# Editing a minibinder against a MerR family regulator

The starting design is an 85-residue helical minibinder that lays its second and third helices, and the loop between them, against a mostly helical patch of a MerR family transcriptional regulator from Dehalococcoides mccartyi. All structures and outcomes here come from computation, not from experiment.

Target sequence: MSSEKTGEQEKTRGPNNFTMAIAVKLTGVDPYRIRKYEEGGLLTPERTEGHQRLFSEKDIEIIKQAAKLEDEGINVEGIKAILAMRRGERK

Starting design: PSAVERKIRRAKRLARRILRDAPNRRYRKEMEHRLAGFEEVLEEFEAGLAALTEEESEELLEGMIEALREILREARRERRRAARQ

Modelled complex:
Amino acid sequence: MSSEKTGEQEKTRGPNNFTMAIAVKLTGVDPYRIRKYEEGGLLTPERTEGHQRLFSEKDIEIIKQAAKLEDEGINVEGIKAILAMRRGERK
Amino acid sequence: PSAVERKIRRAKRLARRILRDAPNRRYRKEMEHRLAGFEEVLEEFEAGLAALTEEESEELLEGMIEALREILREARRERRRAARQ
């Protein structure tokens, strides 16, 4: 059986289990901006029992793309439309 | 205290200063909303959930501290602007 020591080195590197701290580390994007993108509907991270956000690799890519577009001066509504077009979902 | 713990405490002090130096209640409420994301990361560190190496944690926290310093400078500029009117 697994012991409590088994997971101490690898808790955050699961395929769909990035905390907000890890998401900030991986993207370089301030937590406020990441929350703004979620509030704007660009991504829907999963939540733990304690309501902590867990980001997937797909979410990480969305954050990176959104931040780049926002740095270019595009607001969240415009970013949403652009990302939807890139996915072929605009209808 | 560890370097990570010192940086957490510094980030919390900066957040308190931002709210203290807010020029009015509307600005303060806006800052509370803006600061919630930073607070979420700090809570992850305090709960042991961040799961970063010490070096990664220090680097991330230092970047957050720099962002908070900029927000504090913005709040102080707005306070000085309001005082001139």

On binder helix 2, Val41 sits against target Met20, Ala21 and Pro31. Beside it, binder Glu40 forms salt bridges with target Arg35 and Arg53, and binder Glu44 hydrogen-bonds to the target backbone. From helix 3, binder Leu60 covers target Ala21, Val24 and Lys25.

Each candidate is made from the baseline, meaning the best design so far, and compared with it. Edits always refer to the binder.

## 1. F45M/E56I/E59M/L60I

This candidate is predicted to bind far worse. In the baseline, Leu60 and Glu56 both lean on target Lys25, while binder Phe45 and Glu59 only graze the target. Removing two acids near a lysine may contribute, but the edited binder cannot be placed reliably and no edit can be singled out.

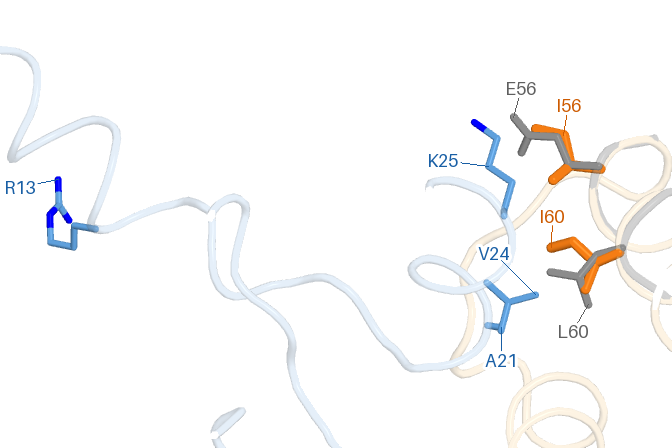
L60I and E56I near target Arg13, Ala21, Val24 and Lys25, with old side chains in gray, new ones in orange and target residues in blue. Each close-up shows one of several predicted models, with close polar atoms joined by dashes; the description keeps to bonds found in a majority of the models.

## 2. R34L/A36Q/V41L/A50H

Together these edits are predicted to be very harmful. Binder Arg34 originally rests on target Tyr32, and the two replaced alanines lie at the fringe. Leucine might crowd the central spot that binder Val41 fills, though there is no dependable model of the new contacts.

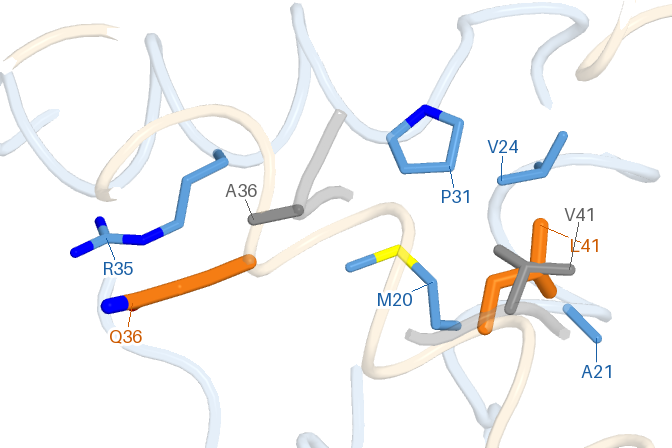
V41L and A36Q with target Met20, Ala21, Val24, Pro31 and Arg35.

## 3. R34F

R34F alone is predicted to bind far worse. Both the old and new side chains on helix 2 lie against target Tyr32, so the contacts do not explain the drop. Arginine's charge or flexibility may matter beside that ring.

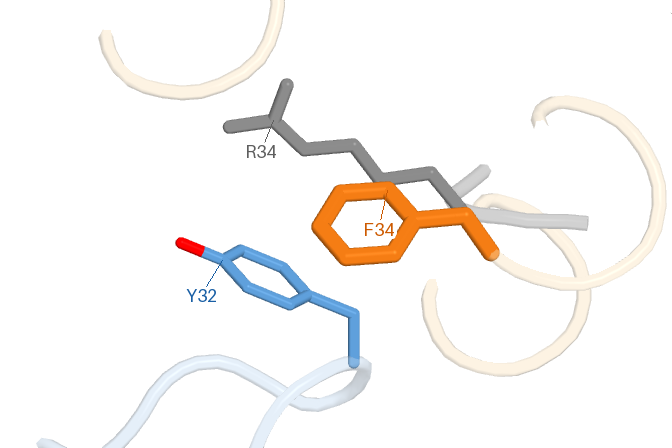
R34F beside target Tyr32.

## 4. F38Y/G48L/A51I/L52T

This set is predicted to be strongly harmful. Binder Phe38 meets target Pro31 in the baseline, and binder Leu52 reaches from the loop to target Lys25. The new arrangement is uncertain. Three edits fall in the loop, where added bulk and the loss of a glycine could distort the turn.

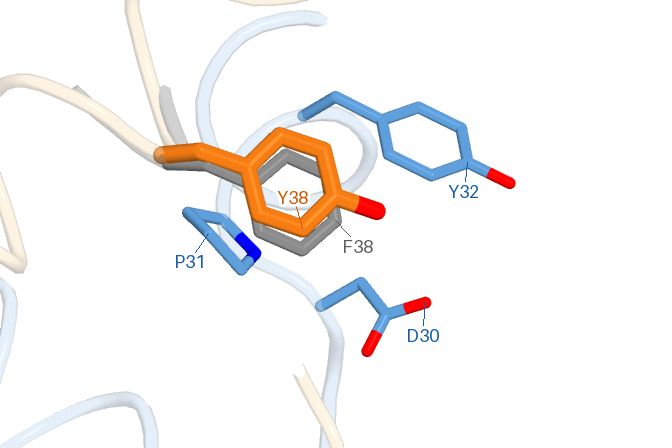
F38Y with target Asp30, Pro31 and Tyr32.

## 5. F38L/E40D/A51S/L60Y

Predicted binding is much worse with these four edits. They alter the ring on target Pro31, the acid between target Arg35 and Arg53, and the leucine over target Val24 all at once. With no trustworthy placement, the cause stays open.

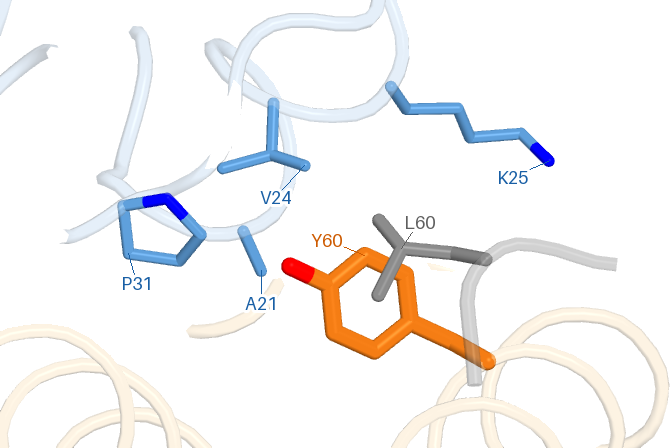
L60Y with target Ala21, Val24, Lys25 and Pro31.

## 6. I71A

I71A is predicted to be harmless, leaving binding about the same. Neither isoleucine nor alanine at this helix 3 position keeps a contact with the target, which fits the result. The edit is not carried forward.

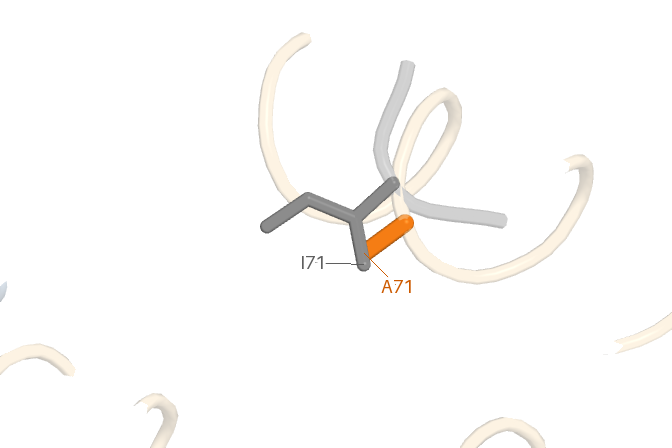
I71A, with no target residue near enough to draw.

## 7. H33R/E40Y/V41W/L52F

This candidate is predicted to bind much worse, and its position on the target is unresolved. Tyrosine cannot supply the charge that binder Glu40 offers the two target arginines. Tryptophan may also be too large for the space binder Val41 occupies beside target Met20.

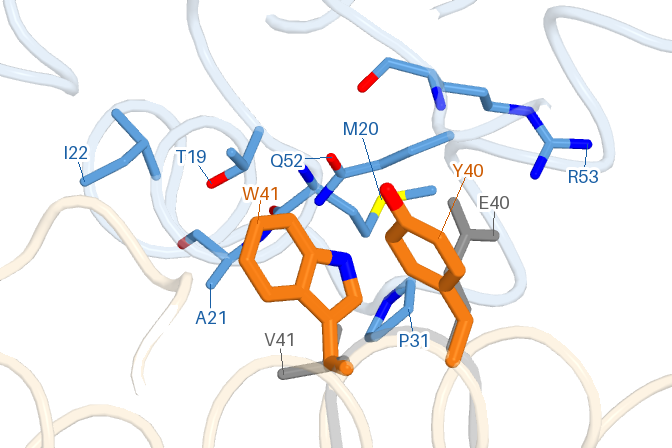
V41W and E40Y laid onto the earlier design's pose, with target residues including Met20, Ala21, Pro31 and Arg53.

## 8. L60D

The single edit L60D is predicted to be very harmful. Leucine covers a largely nonpolar surface made of target Ala21, Val24 and the Lys25 side chain, whereas the aspartate version finds no convincing fit. The site probably needs hydrophobic cover more than a countercharge for the lysine.

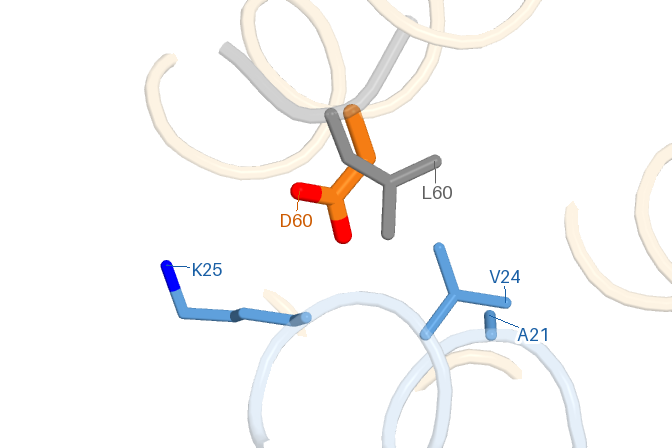
L60D facing target Ala21, Val24 and Lys25.

## 9. E59R/L60F

The pair is predicted to bind worse. Binder Phe60 meets the same three target residues as leucine did, while Arg59 gives up glutamate's faint contact with target Lys25. Elsewhere, binder His33 gains contact with target Tyr32, but binder Glu40 and Glu56 stop resting on target Met20 and Lys25, respectively. The larger ring may shift the binder, or the arginine may repel the lysine.

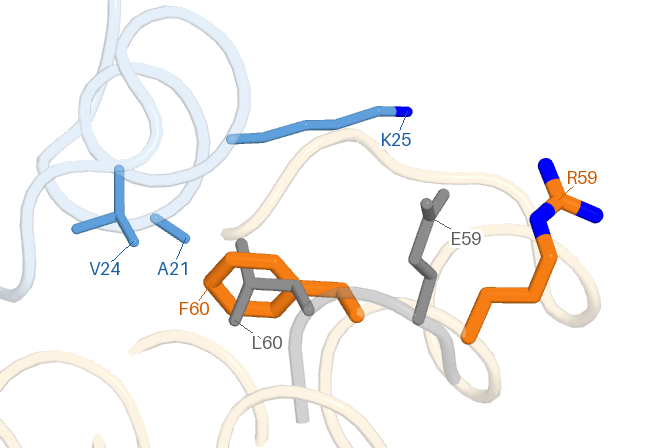
L60F and E59R with target Ala21, Val24 and Lys25.

## 10. E44Y/A51G

These two edits are predicted to do substantial harm. Binder Glu44 nestles among target Thr19, Met20 and Gln52, hydrogen-bonding to that glutamine and to the backbone of target Met20 and Ala21. A carboxylate suits the exposed backbone amides at the start of a helix, and tyrosine is a poor substitute. That is the likely cause, but the new contacts are unknown and glycine may also loosen the loop.

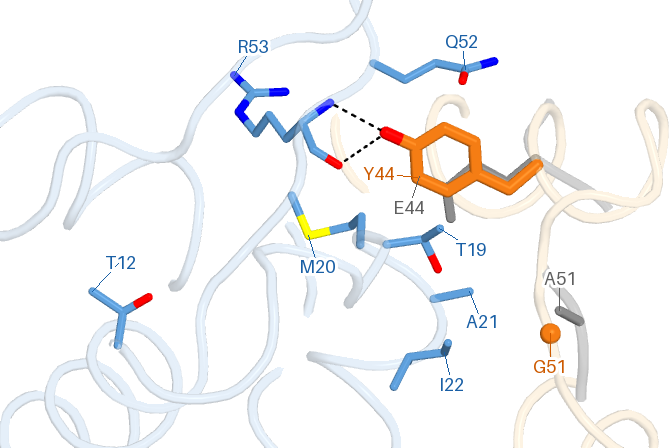
E44Y and A51G with target residues including Thr19, Met20, Ala21 and Gln52.

## 11. V41I/E44D

This candidate is predicted to bind far worse. Both edits preserve chemical character at the center of the interface, yet no reliable complex emerges. Aspartate may fall short of the backbone at target Met20 and Ala21, or isoleucine may overfill the space beside them.

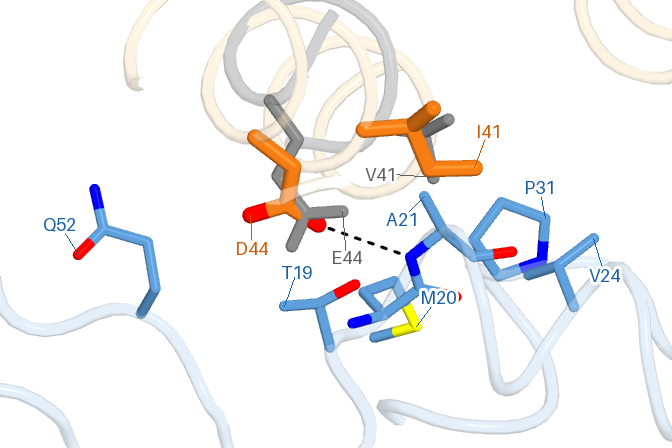
E44D and V41I with target Thr19, Met20, Ala21, Val24, Pro31 and Gln52.

## 12. E40M/E44M/L52Q/L60F

The combination is predicted to be severely harmful. Methionines can reproduce neither the salt bridges of binder Glu40 nor the hydrogen bond network of Glu44. Losing both polar anchors could explain why the binder has no clear placement, although the other two edits may contribute.

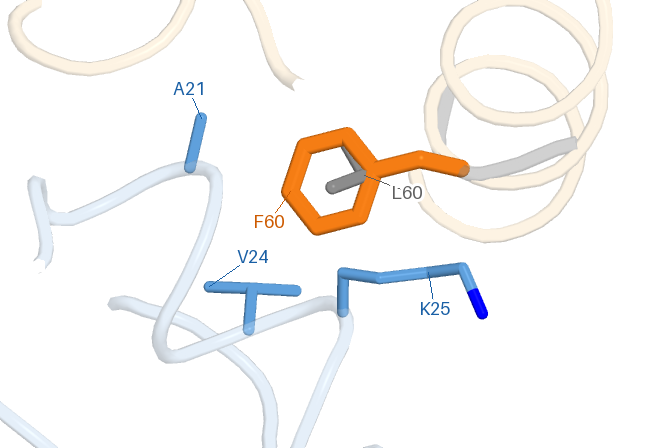
L60F laid onto the earlier design's pose, with target Ala21, Val24 and Lys25.

## 13. S2T/E40D/L49N/A67Q

This candidate is predicted to bind better, and all four edits enter the baseline. Binder Asp40 keeps the salt bridges to target Arg35 and Arg53 while letting go of target Met20. On helix 3, Gln67 rests against target Asp30 and hydrogen-bonds to it, where alanine hardly reached. Binder Ala36 also settles against target Arg35.

Binder Asn49, like the leucine before it, skims target Thr19 and Gln52, and binder position 2 stays out of contact. The new hydrogen bond is a plausible source of the gain, but no edit is isolated. E40D also appears in candidate 5, so that loss probably involves its companion edits.

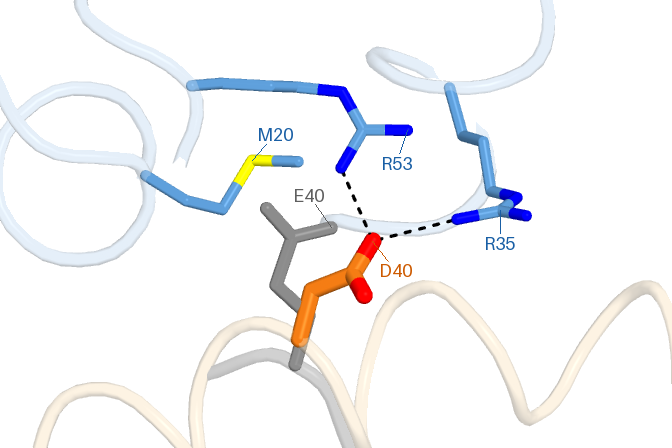
E40D with target Met20, Arg35 and Arg53.

## 14. F38Y

F38Y is predicted to be helpful and is carried forward. In the current baseline, Phe38 contacts target Pro31 and Tyr32, whereas the new tyrosine keeps only the proline. Its hydroxyl shows no hydrogen bond to the target, so the contacts leave the gain unexplained. The same edit is part of candidate 4, a reminder that a poor combination says little about each member.

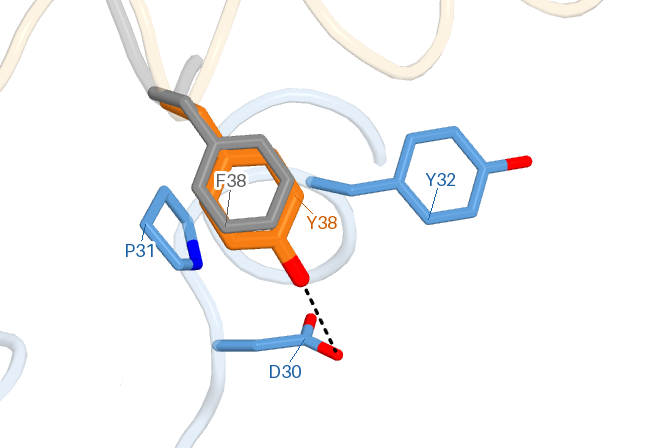
F38Y beside target Asp30, Pro31 and Tyr32.

## 15. L52A

With L52A the design is predicted to bind worse. This loop leucine now lies against target Ala21 and Ile22, while alanine merely brushes target Arg13. Binder Glu44 and Asn49 lose hydrogen bonds to target Gln52. A new backbone hydrogen bond between binder Glu43 and that glutamine, and a salt bridge from binder Glu56 to target Lys25, apparently do not compensate. The leucine probably helps seat the loop, and it stays.

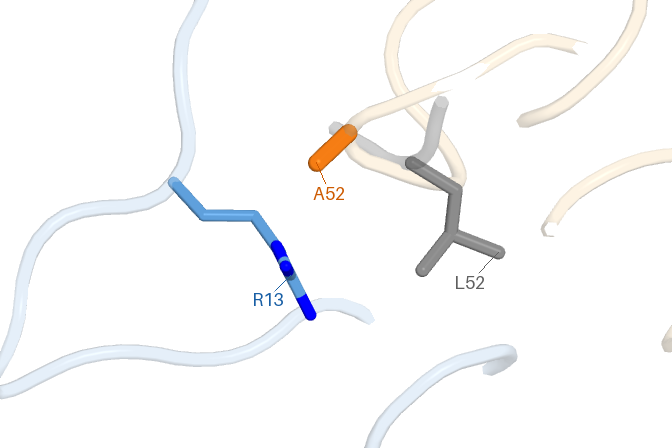
L52A near target Arg13, with the old binder laid onto the new pose.

## 16. R9A/G63T

These edits are predicted to be helpful, and both are kept. Neither position holds a contact with the target before or after, and binder Leu60 loses its contact with target Lys25, so the interface offers no explanation. Replacing a glycine might steady helix 3, but this cannot be separated from the edit in helix 1.

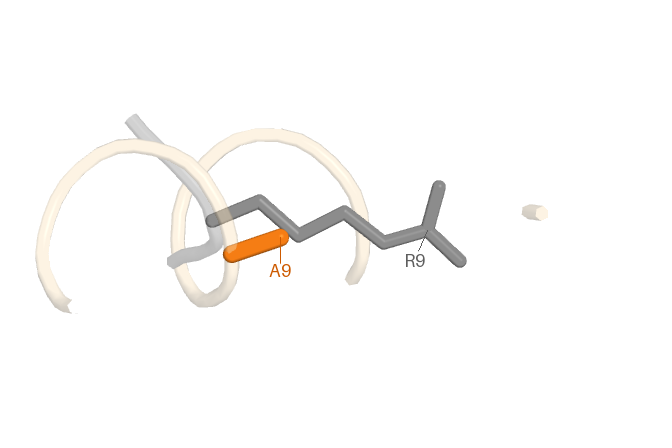
R9A, with no target residue close enough to show.

## The final design

Candidate 16 is the best overall. It carries S2T/R9A/F38Y/E40D/L49N/G63T/A67Q, has a confidently modelled interface and is predicted to bind far better than the start.

Final sequence: PTAVERKIARAKRLARRILRDAPNRRYRKEMEHRLAGYEDVLEEFEAGNAALTEEESEELLETMIEQLREILREARRERRRAARQ

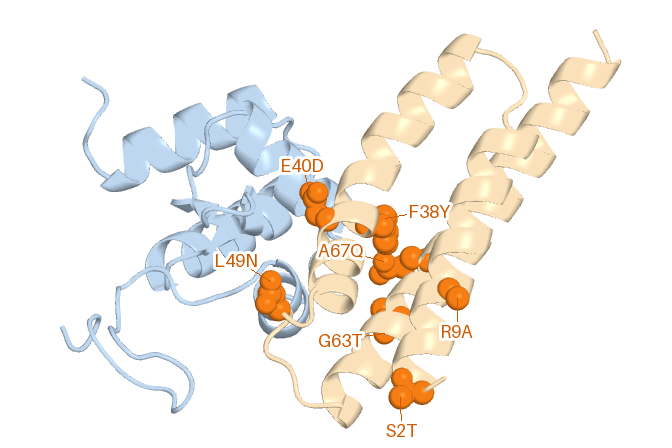
The final complex, with the target in pale blue, the binder in pale orange and side chains that differ from the start as orange spheres.

## What this target wants

The predictions favor two acidic anchors on binder helix 2: glutamate at 44 for target Gln52 and the backbone of target Met20 and Ala21, and aspartate or glutamate at 40 for target Arg35 and Arg53. Between them, they favor a compact valine at 41 against target Met20, Ala21 and Pro31. Binder leucines at 52 and 60 extend the nonpolar cover over target Ala21, Ile22 and Val24.

Around the rim, the favored binder residues are Arg34 against target Tyr32 and Tyr38 against target Pro31. Binder Gln67 offers a hydrogen bond to target Asp30, though its benefit is seen only in combination.

The clearest things to avoid are phenylalanine at 34, alanine at 52 and aspartate at 60, each predicted to be harmful alone. Enlarging 41, replacing the glutamate at 44, removing the charge at 40 and putting an aromatic ring at 60 also look unfavorable, but that evidence comes only from grouped edits.